User: The target is a bacterial NTP transferase domain-containing protein.

Target sequence: MKAIILAAGKGSRLGEYTKGNPKCLLRLGNETVLEREIRLLQEAGISRRDIYVVGGYKHEMLENIAPNMIVNMEYDKKDNSYSLGLALQTVYDDDVLILDADLCFDRELLEEIIDYPQKNVLLSKVSNDLEESTGIVTSEDGMVQAIGKKYQNTGFVYISIFKVGRETILSFRDALLSERSEKTWYPLAITEICKDYKFFNLTTKKRWHEIDFVEDYLETIELFQLGEKR

Starting minibinder: MGIFKLNSKSIAEKFLDYPPSDKPFIEDFENEDGNELIIERVGYQATIFVKVGDKSTLYFFDLSDEKEREAFKKILEKIIG

Folding the sequences together gives this model.
């Protein structure tokens, strides 16, 4: 299995905490968000050589952390959907785990989705939709019908981690690279390919937090007990 | 001097001046340490792949854009010297 970390985000909502650097370089104790995600992927059994980081804004700052880096020099003009599509031109010969670079979680969360028997899987939490959450619409047998921010009160909130089976990658890549609005986000491509490929919704109760606002960062530090000085 | 004994300006010009066509133009270089540099252009799309030790970087460019043509030169200068 290979992994792709989407690390192009500026973190503009995090104010002074980013100091103008990529969001994935925020400190979580003695490591960055990106360093932690790479470490946990390796501990979950994904070889370092099979981990790819998609960079954009100030990607040169990731050079000492990323094992394999993919850089879209068009990142000012194209959105994250297109950059993921470019990565899947290189990363296509195995099943792929894909995650955002603004997350904090435990290794056991990765093991749940990696070890899940189904190849096409969205990871979620059971929740009444939170404002600005990404909802998952499912059928009664747990298959994904749609995913996006417009789907509220579905009972499932996508947590920015998913798996795509090797057989599905080419169709997913083509959907990501298709002409779209400049603000196209990769869940639109997932919704499109769900017409032809089964995606499953896997819920987790494991520790997880996203880091988009200052409040998220402070909550993450507390939740994961990362507040020790040094 | 970079880790490849090449002229970055000469190589950049070959790719920047290559006519935009469906025929791929590829150059592949390897040094004595097994470090690799692969440059490809198809139409206006270009890539630079560099591998140094156990780390790799793949850059994607749209060479129809003047800022990206400049970035292409700068990335090759950084890699080659």
């Amino acid at each position: 299995m290979k992994a792709i970390i989407l690390a192009a985000g500026k973190g503009s909502r995090l104010g002074e905490y980013t100091k103008g650097n990529p969001k994935c370089l925020l400190r979580l104790g003695n490591e960055t968000v990106l360093e932690r995600e790479i470490r946990l992927l390796q501990e979950a059994g994904i070889s370092r050589r099979d981990i790819y980081v998609v960079g954009g804004y100030k990607h040169e700052m990731l050079e000492n952390i990323a094992p394999n880096m993919i850089v879209n020099m068009e990142y000012d003009k194209k959105d994250n959907s297109y950059s993921l599509g470019l990565a899947l031109q290189t990363v296509y010969d195995d099943d792929v785990l894909i995650l955002d670079a603004d997350l904090c979680f435990d290794r056991e969360l990765l093991e749940e989705i990696i070890d899940y028997p189904q190849k096409n899987v969205l990871l979620s939490k059971v929740s009444n939709d939170l404002e600005e959450s990404t909802g998952i619409v499912t059928s009664e047998d747990g298959m994904v019908q749609a995913i996006g921010k417009k789907y509220q009160n579905t009972g499932f909130v996508y947590i920015s981690i998913f798996k795509v089976g090797r057989e599905t990658i080419l169709s997913f890549r083509d959907a990501l690279l298709s002409e779209r609005s400049e603000k196209t986000w990769y869940p639109l491509a997932i919704t499109e390919i769900c017409k032809d490929y089964k995606f499953f919704n896997l819920t987790t109760k494991k520790r997880w937090h996203e880091i988009d606002f200052v409040e998220d960062y402070l909550e993450t530090i507390e939740l994961f007990q990362l507040g020790e000085k040094r | 001097m970079g880790i490849f004994k090449l002229n970055s300006k000469s190589i950049a010009e070959k790719f920047l001046d290559y006519p935009p066509s469906d025929k791929p133009f590829i150059e592949d270089f390897e040094n004595e340490d097994g470090n690799e540099l692969i440059i490809e252009r198809v139409g206006y799309q270009a890539t630079i792949f560099v591998k140094v030790g156990d780390k790799s970087t793949l850059y994607f460019f749209d060479l129809s854009d003047e800022k990206e043509r400049e970035a292409f030169k700068k990335i090759l200068e950084k890699i080659i010297g």

Expert: All structures and mutation effects here are inferred from computer predictions, not measured.

User: What does mutating glutamate 68 to asparagine, in the binder's second helix, do?

Expert: Computed binding holds about level, so the starting design remains the running best. Glu68 rests against the target's Met73 and like-charged Glu74, while the shorter Asn68 hardly reaches either. Lost packing may cancel the relief from repulsion.

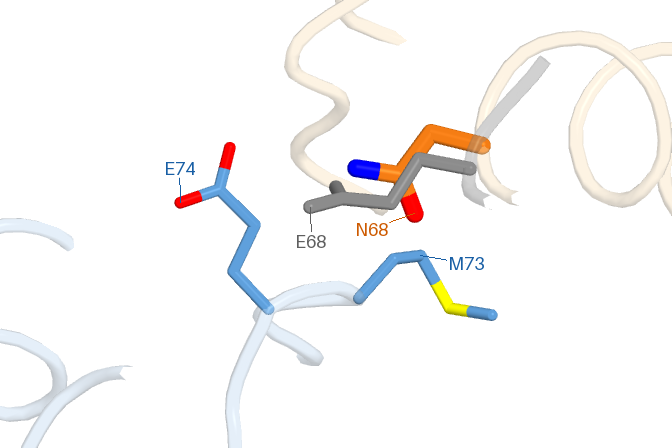
Glutamate 68 (gray) to asparagine (orange), with target Met73 and Glu74 (blue). Throughout, dashed lines are the polar contacts of just the one model drawn; the description keeps to bonds found in a majority of the models.

User: What about leucine 58 to phenylalanine with tyrosine 59 to asparagine, on the binder's fourth strand?

Expert: The pair underperforms badly in silico and is dropped. Phe58 keeps the backbone hydrogen bonds to target Met69 and Val71 and adds contact with Ile70 and Thr90, but Asn59 gives up tyrosine's packing against target Val71. Either mutation could be responsible.

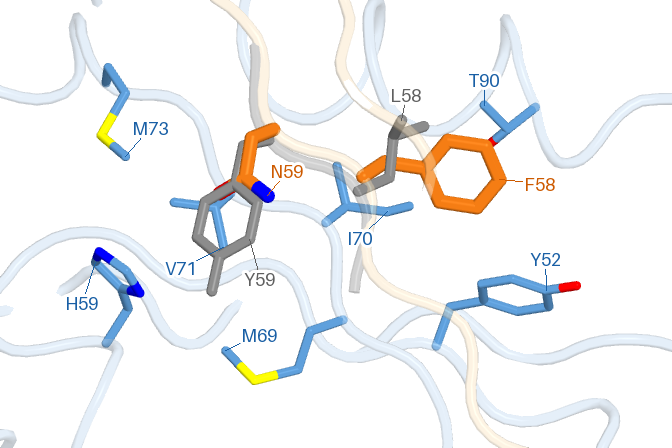
Leucine 58 to phenylalanine and tyrosine 59 to asparagine, with target Ile70, Val71 and Thr90.

User: And lysine 55 to alanine, on the same strand?

Expert: Computed binding barely moves, and lysine stays. Alanine cannot make its hydrogen bond to the backbone of target Asn64, which suggests that bond is dispensable.

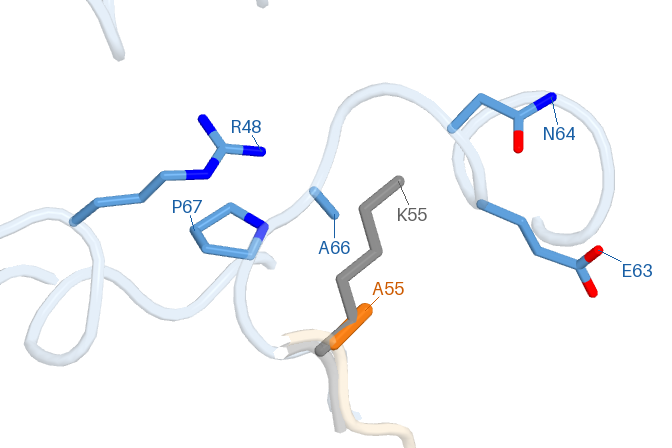
Lysine 55 to alanine, with target Asn64, Ala66 and Pro67.

User: How does phenylalanine 61 to lysine fare, further along that strand?

Expert: Computed binding goes down sharply, so phenylalanine stays. Lys61 still lies against target Met73, adding a hydrogen bond to its backbone and a salt bridge to Glu74. However, binder Phe60 loses contact with target Ile70. The new polar contacts may not repay disturbed hydrophobic packing.

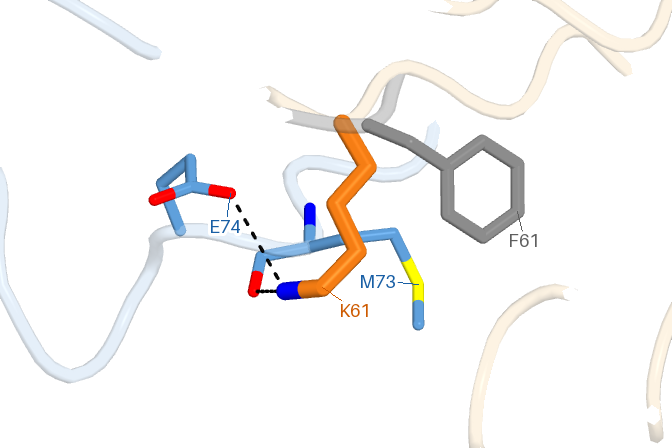
Phenylalanine 61 to lysine, with target Met73 and Glu74.

User: The next step combines phenylalanine 60 to leucine, on the strand, with lysine 78 to methionine, in the second helix.

Expert: It underperforms by a wide margin in silico and is discarded. Leu60 keeps the backbone bonds and contact with target Leu86, but loses Ile70. Uncharged Met78 forfeits the salt bridge to target Glu63. This step cannot separate the two losses.

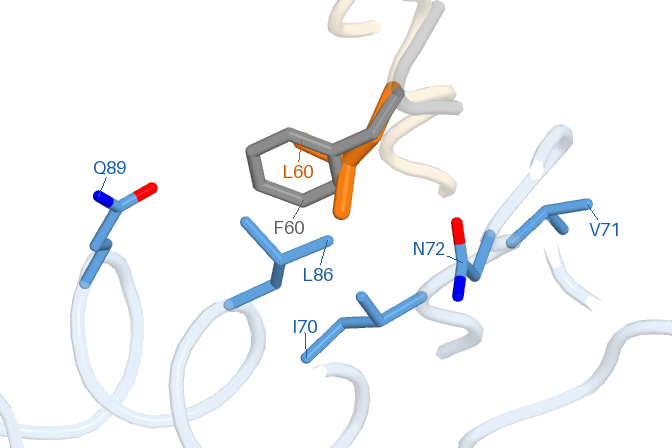
Phenylalanine 60 to leucine, with target Ile70 and Leu86.

User: What about phenylalanine 60 to proline with glutamate 68 to glutamine?

Expert: They roughly tie the running best in silico, and neither is kept. Pro60 touches target Leu86 but loses the backbone bonds to Val71 and Met73, consistent with proline's rigid ring and missing amide hydrogen. Gln68 replaces repulsion from target Glu74 with a hydrogen bond, which may compensate.

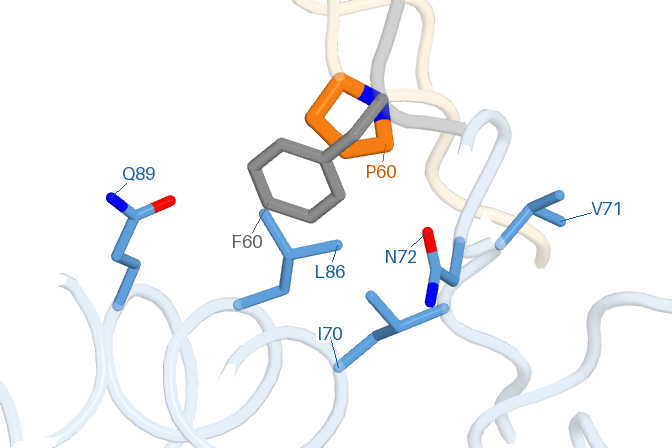
Phenylalanine 60 to proline, with target Ile70, Val71 and Leu86.

User: And leucine 58 to isoleucine with phenylalanine 60 to isoleucine?

Expert: Computed binding goes down, so both are dropped. Ile58 gains contact with target Thr90, but Ile60 loses packing against target Ile70 and the backbone bond to Met73. Since the proline variant loses those too and ties, they do not fully explain the decline.

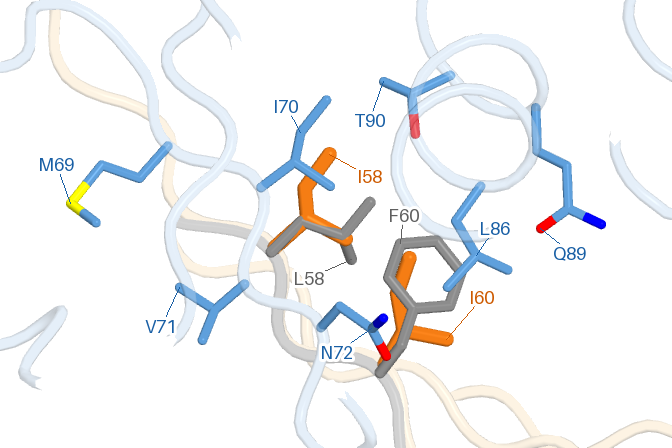
Leucine 58 and phenylalanine 60 each to isoleucine, with target Ile70, Leu86 and Thr90.

User: What happens with aspartate 54 to tryptophan, in a binder loop, plus serine 56 to leucine, on the strand?

Expert: This design outperforms the start in silico and becomes the running best. Asp54 only grazes target Pro67, whereas tryptophan's broad ring lies against Arg48, Arg49 and Pro67. Leu56 keeps the backbone pairing with target Met69 but loses that with Pro67. The added packing plausibly helps, though neither mutation is tested alone.

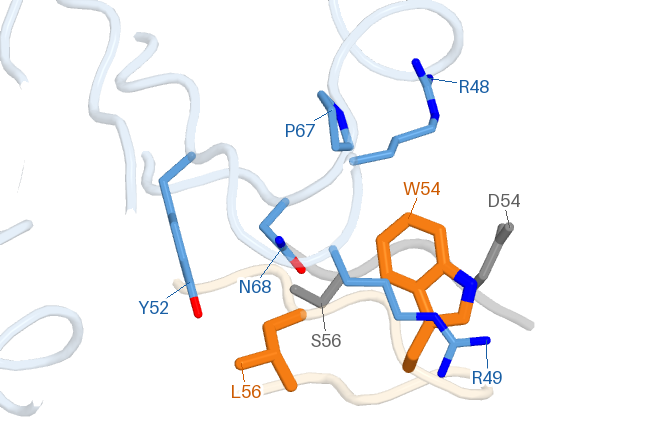
Aspartate 54 to tryptophan and serine 56 to leucine, with target Arg48, Arg49 and Pro67.

User: Next, phenylalanine 60 to arginine with phenylalanine 61 to leucine?

Expert: Computed binding is essentially unchanged, and both phenylalanines stay. Arg60 preserves the backbone bonds and contact with target Leu86, trading Ile70 for a hydrogen bond to Gln89. Leu61 still covers target Met73, suggesting an aromatic ring is optional there.

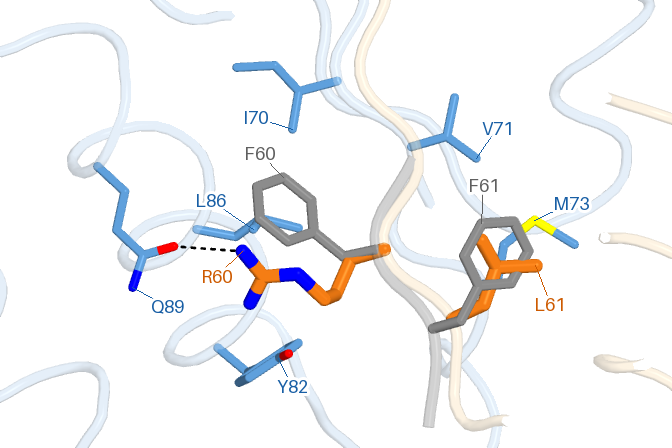
Phenylalanine 60 to arginine and phenylalanine 61 to leucine, with target Met73, Leu86 and Gln89.

User: What does glutamate 68 to asparagine do on this running best?

Expert: Computed binding goes up, and the mutation is carried forward. The neutral amide hydrogen bonds to target Glu74 instead of placing a negative charge beside it. That bond is absent in the first step, so the benefit apparently depends on the surrounding design.

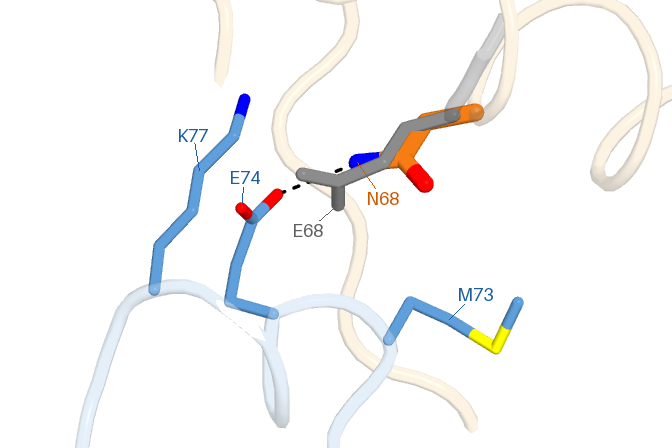
Glutamate 68 to asparagine, with target Met73, Glu74 and Lys77.

User: And next door in the helix, lysine 67 to glutamate?

Expert: It makes little difference in silico, so lysine stays. A salt bridge to target Asp76 becomes a like-charge pairing, yet without evident cost. The contacts don't explain this tolerance.

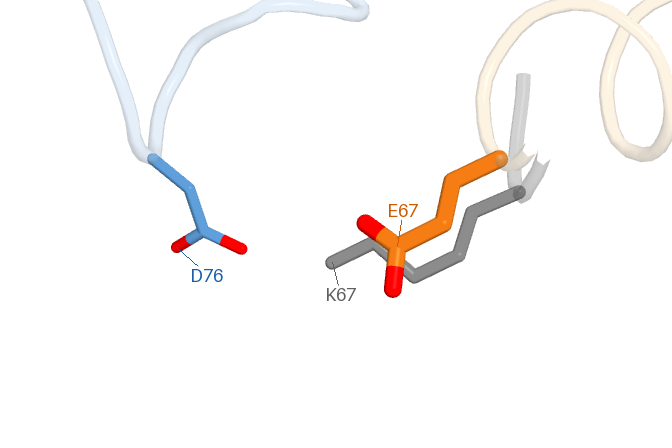
Lysine 67 to glutamate, with target Asp76.

User: How about phenylalanine 61 to tyrosine with lysine 78 to glutamine?

Expert: Computed binding goes down steeply, and the pair is rejected. Tyr61 still meets target Met73, but Gln78 loses the salt bridge to target Glu63. Both steps that remove Lys78 fare poorly, which points to that bridge, although tyrosine's added hydroxyl could also hurt.

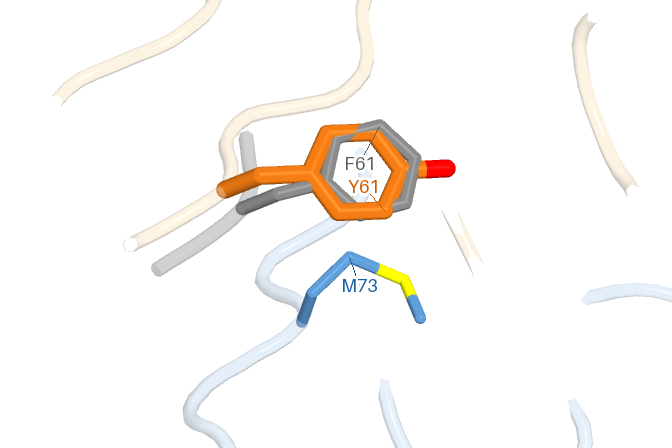
Phenylalanine 61 to tyrosine, with target Met73.

User: What about tryptophan 54 to aspartate, plus aspartate 62 to asparagine on the fourth strand?

Expert: The result is about even in silico, so the running best stands. Asp54 surrenders the packing against target Arg48, Arg49 and Pro67, while Asn62 hydrogen bonds to target Glu74 without aspartate's repulsion. A loss and a gain may be cancelling.

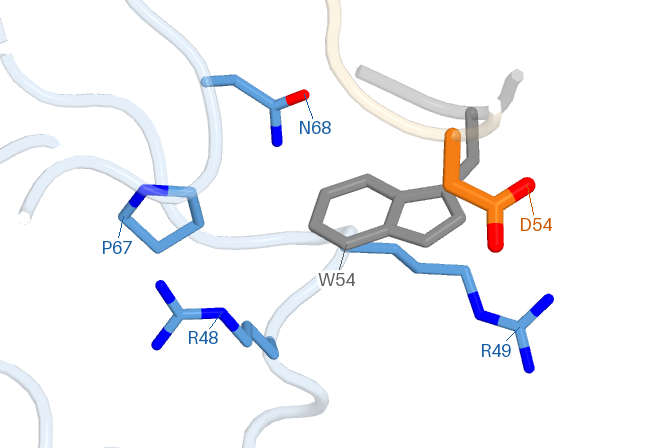
Tryptophan 54 to aspartate, with target Arg48, Arg49 and Pro67.

User: And lysine 67 to arginine with asparagine 68 to phenylalanine, in the binder's helix?

Expert: Together they underperform in silico and are left behind. Arg67 keeps the salt bridge to target Asp76. Phe68 leans on target Met73 and Glu74, but the hydrogen bonds to Glu74 from binder positions 68 and 62 disappear. A small polar side chain seems to suit position 68 better.

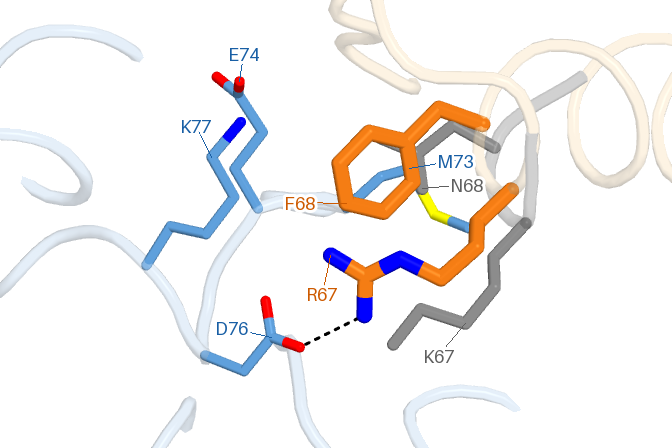
Lysine 67 to arginine and asparagine 68 to phenylalanine, with target Met73, Glu74 and Asp76.

User: What about glutamine 45 to lysine, on the binder's third strand, with aspartate 62 to asparagine?

Expert: The pair outperforms the running best in silico, and both are kept. Gln45 only brushes target Tyr82, and Lys45 finds no lasting partner. Asn62 again hydrogen bonds to target Glu74 without repelling it, while binder Asn68 shifts its bond to the backbone of target Met73. Charge relief is the likelier cause, though Lys45 may contribute.

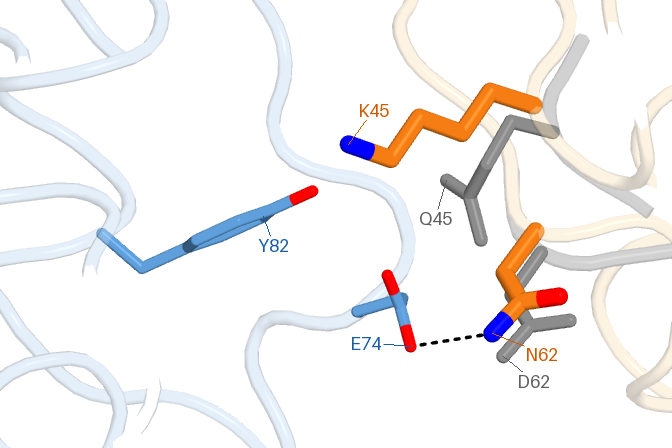
Glutamine 45 to lysine and aspartate 62 to asparagine, with target Glu74 and Tyr82.

User: Which design is best overall?

Expert: That latest one, carrying Lys45, Trp54, Leu56, Asn62 and Asn68. It far outperforms the start in silico, with a confidently predicted interface.

Final sequence: MGIFKLNSKSIAEKFLDYPPSDKPFIEDFENEDGNELIIERVGYKATIFVKVGWKLTLYFFNLSDEKNREAFKKILEKIIG

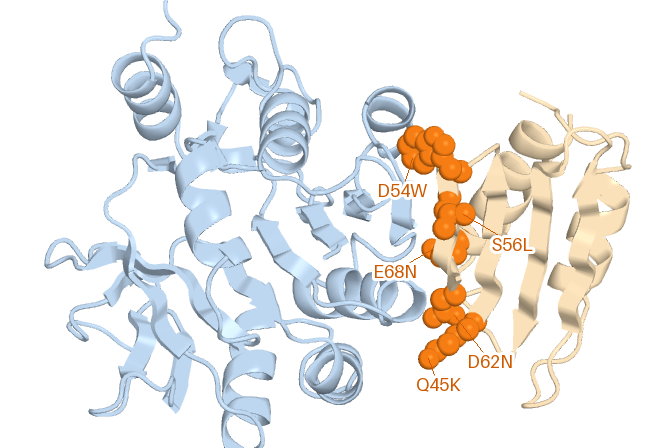
The final complex, with the target pale blue, the binder pale orange and side chains that differ from the start as orange spheres.

User: So what does this target want from a binder?

Expert: The predictions favor a strand whose positions 56, 58 and 60 pair, backbone to backbone, with target Met69, Val71 and Met73. Hydrophobic packing supports it: binder Tyr59 meets target Val71, Phe60 meets target Ile70 and Leu86, and a nonpolar residue at 61 covers target Met73. Position 60 tolerates some variety in combination with other mutations.

At one end, the predictions favor binder Trp54, together with Leu56, beside target Arg48, Arg49 and Pro67. At the other, they favor neutral amides over acids at binder positions 62 and 68, near target Glu74. A positive charge at binder position 78, facing target Glu63, appears worth keeping.

In the binder, they argue against lysine at 61. Less certainly, since these mutations come in pairs, they also disfavor removing Lys78, shrinking Tyr59, replacing Leu58 or putting a bulky ring at 68.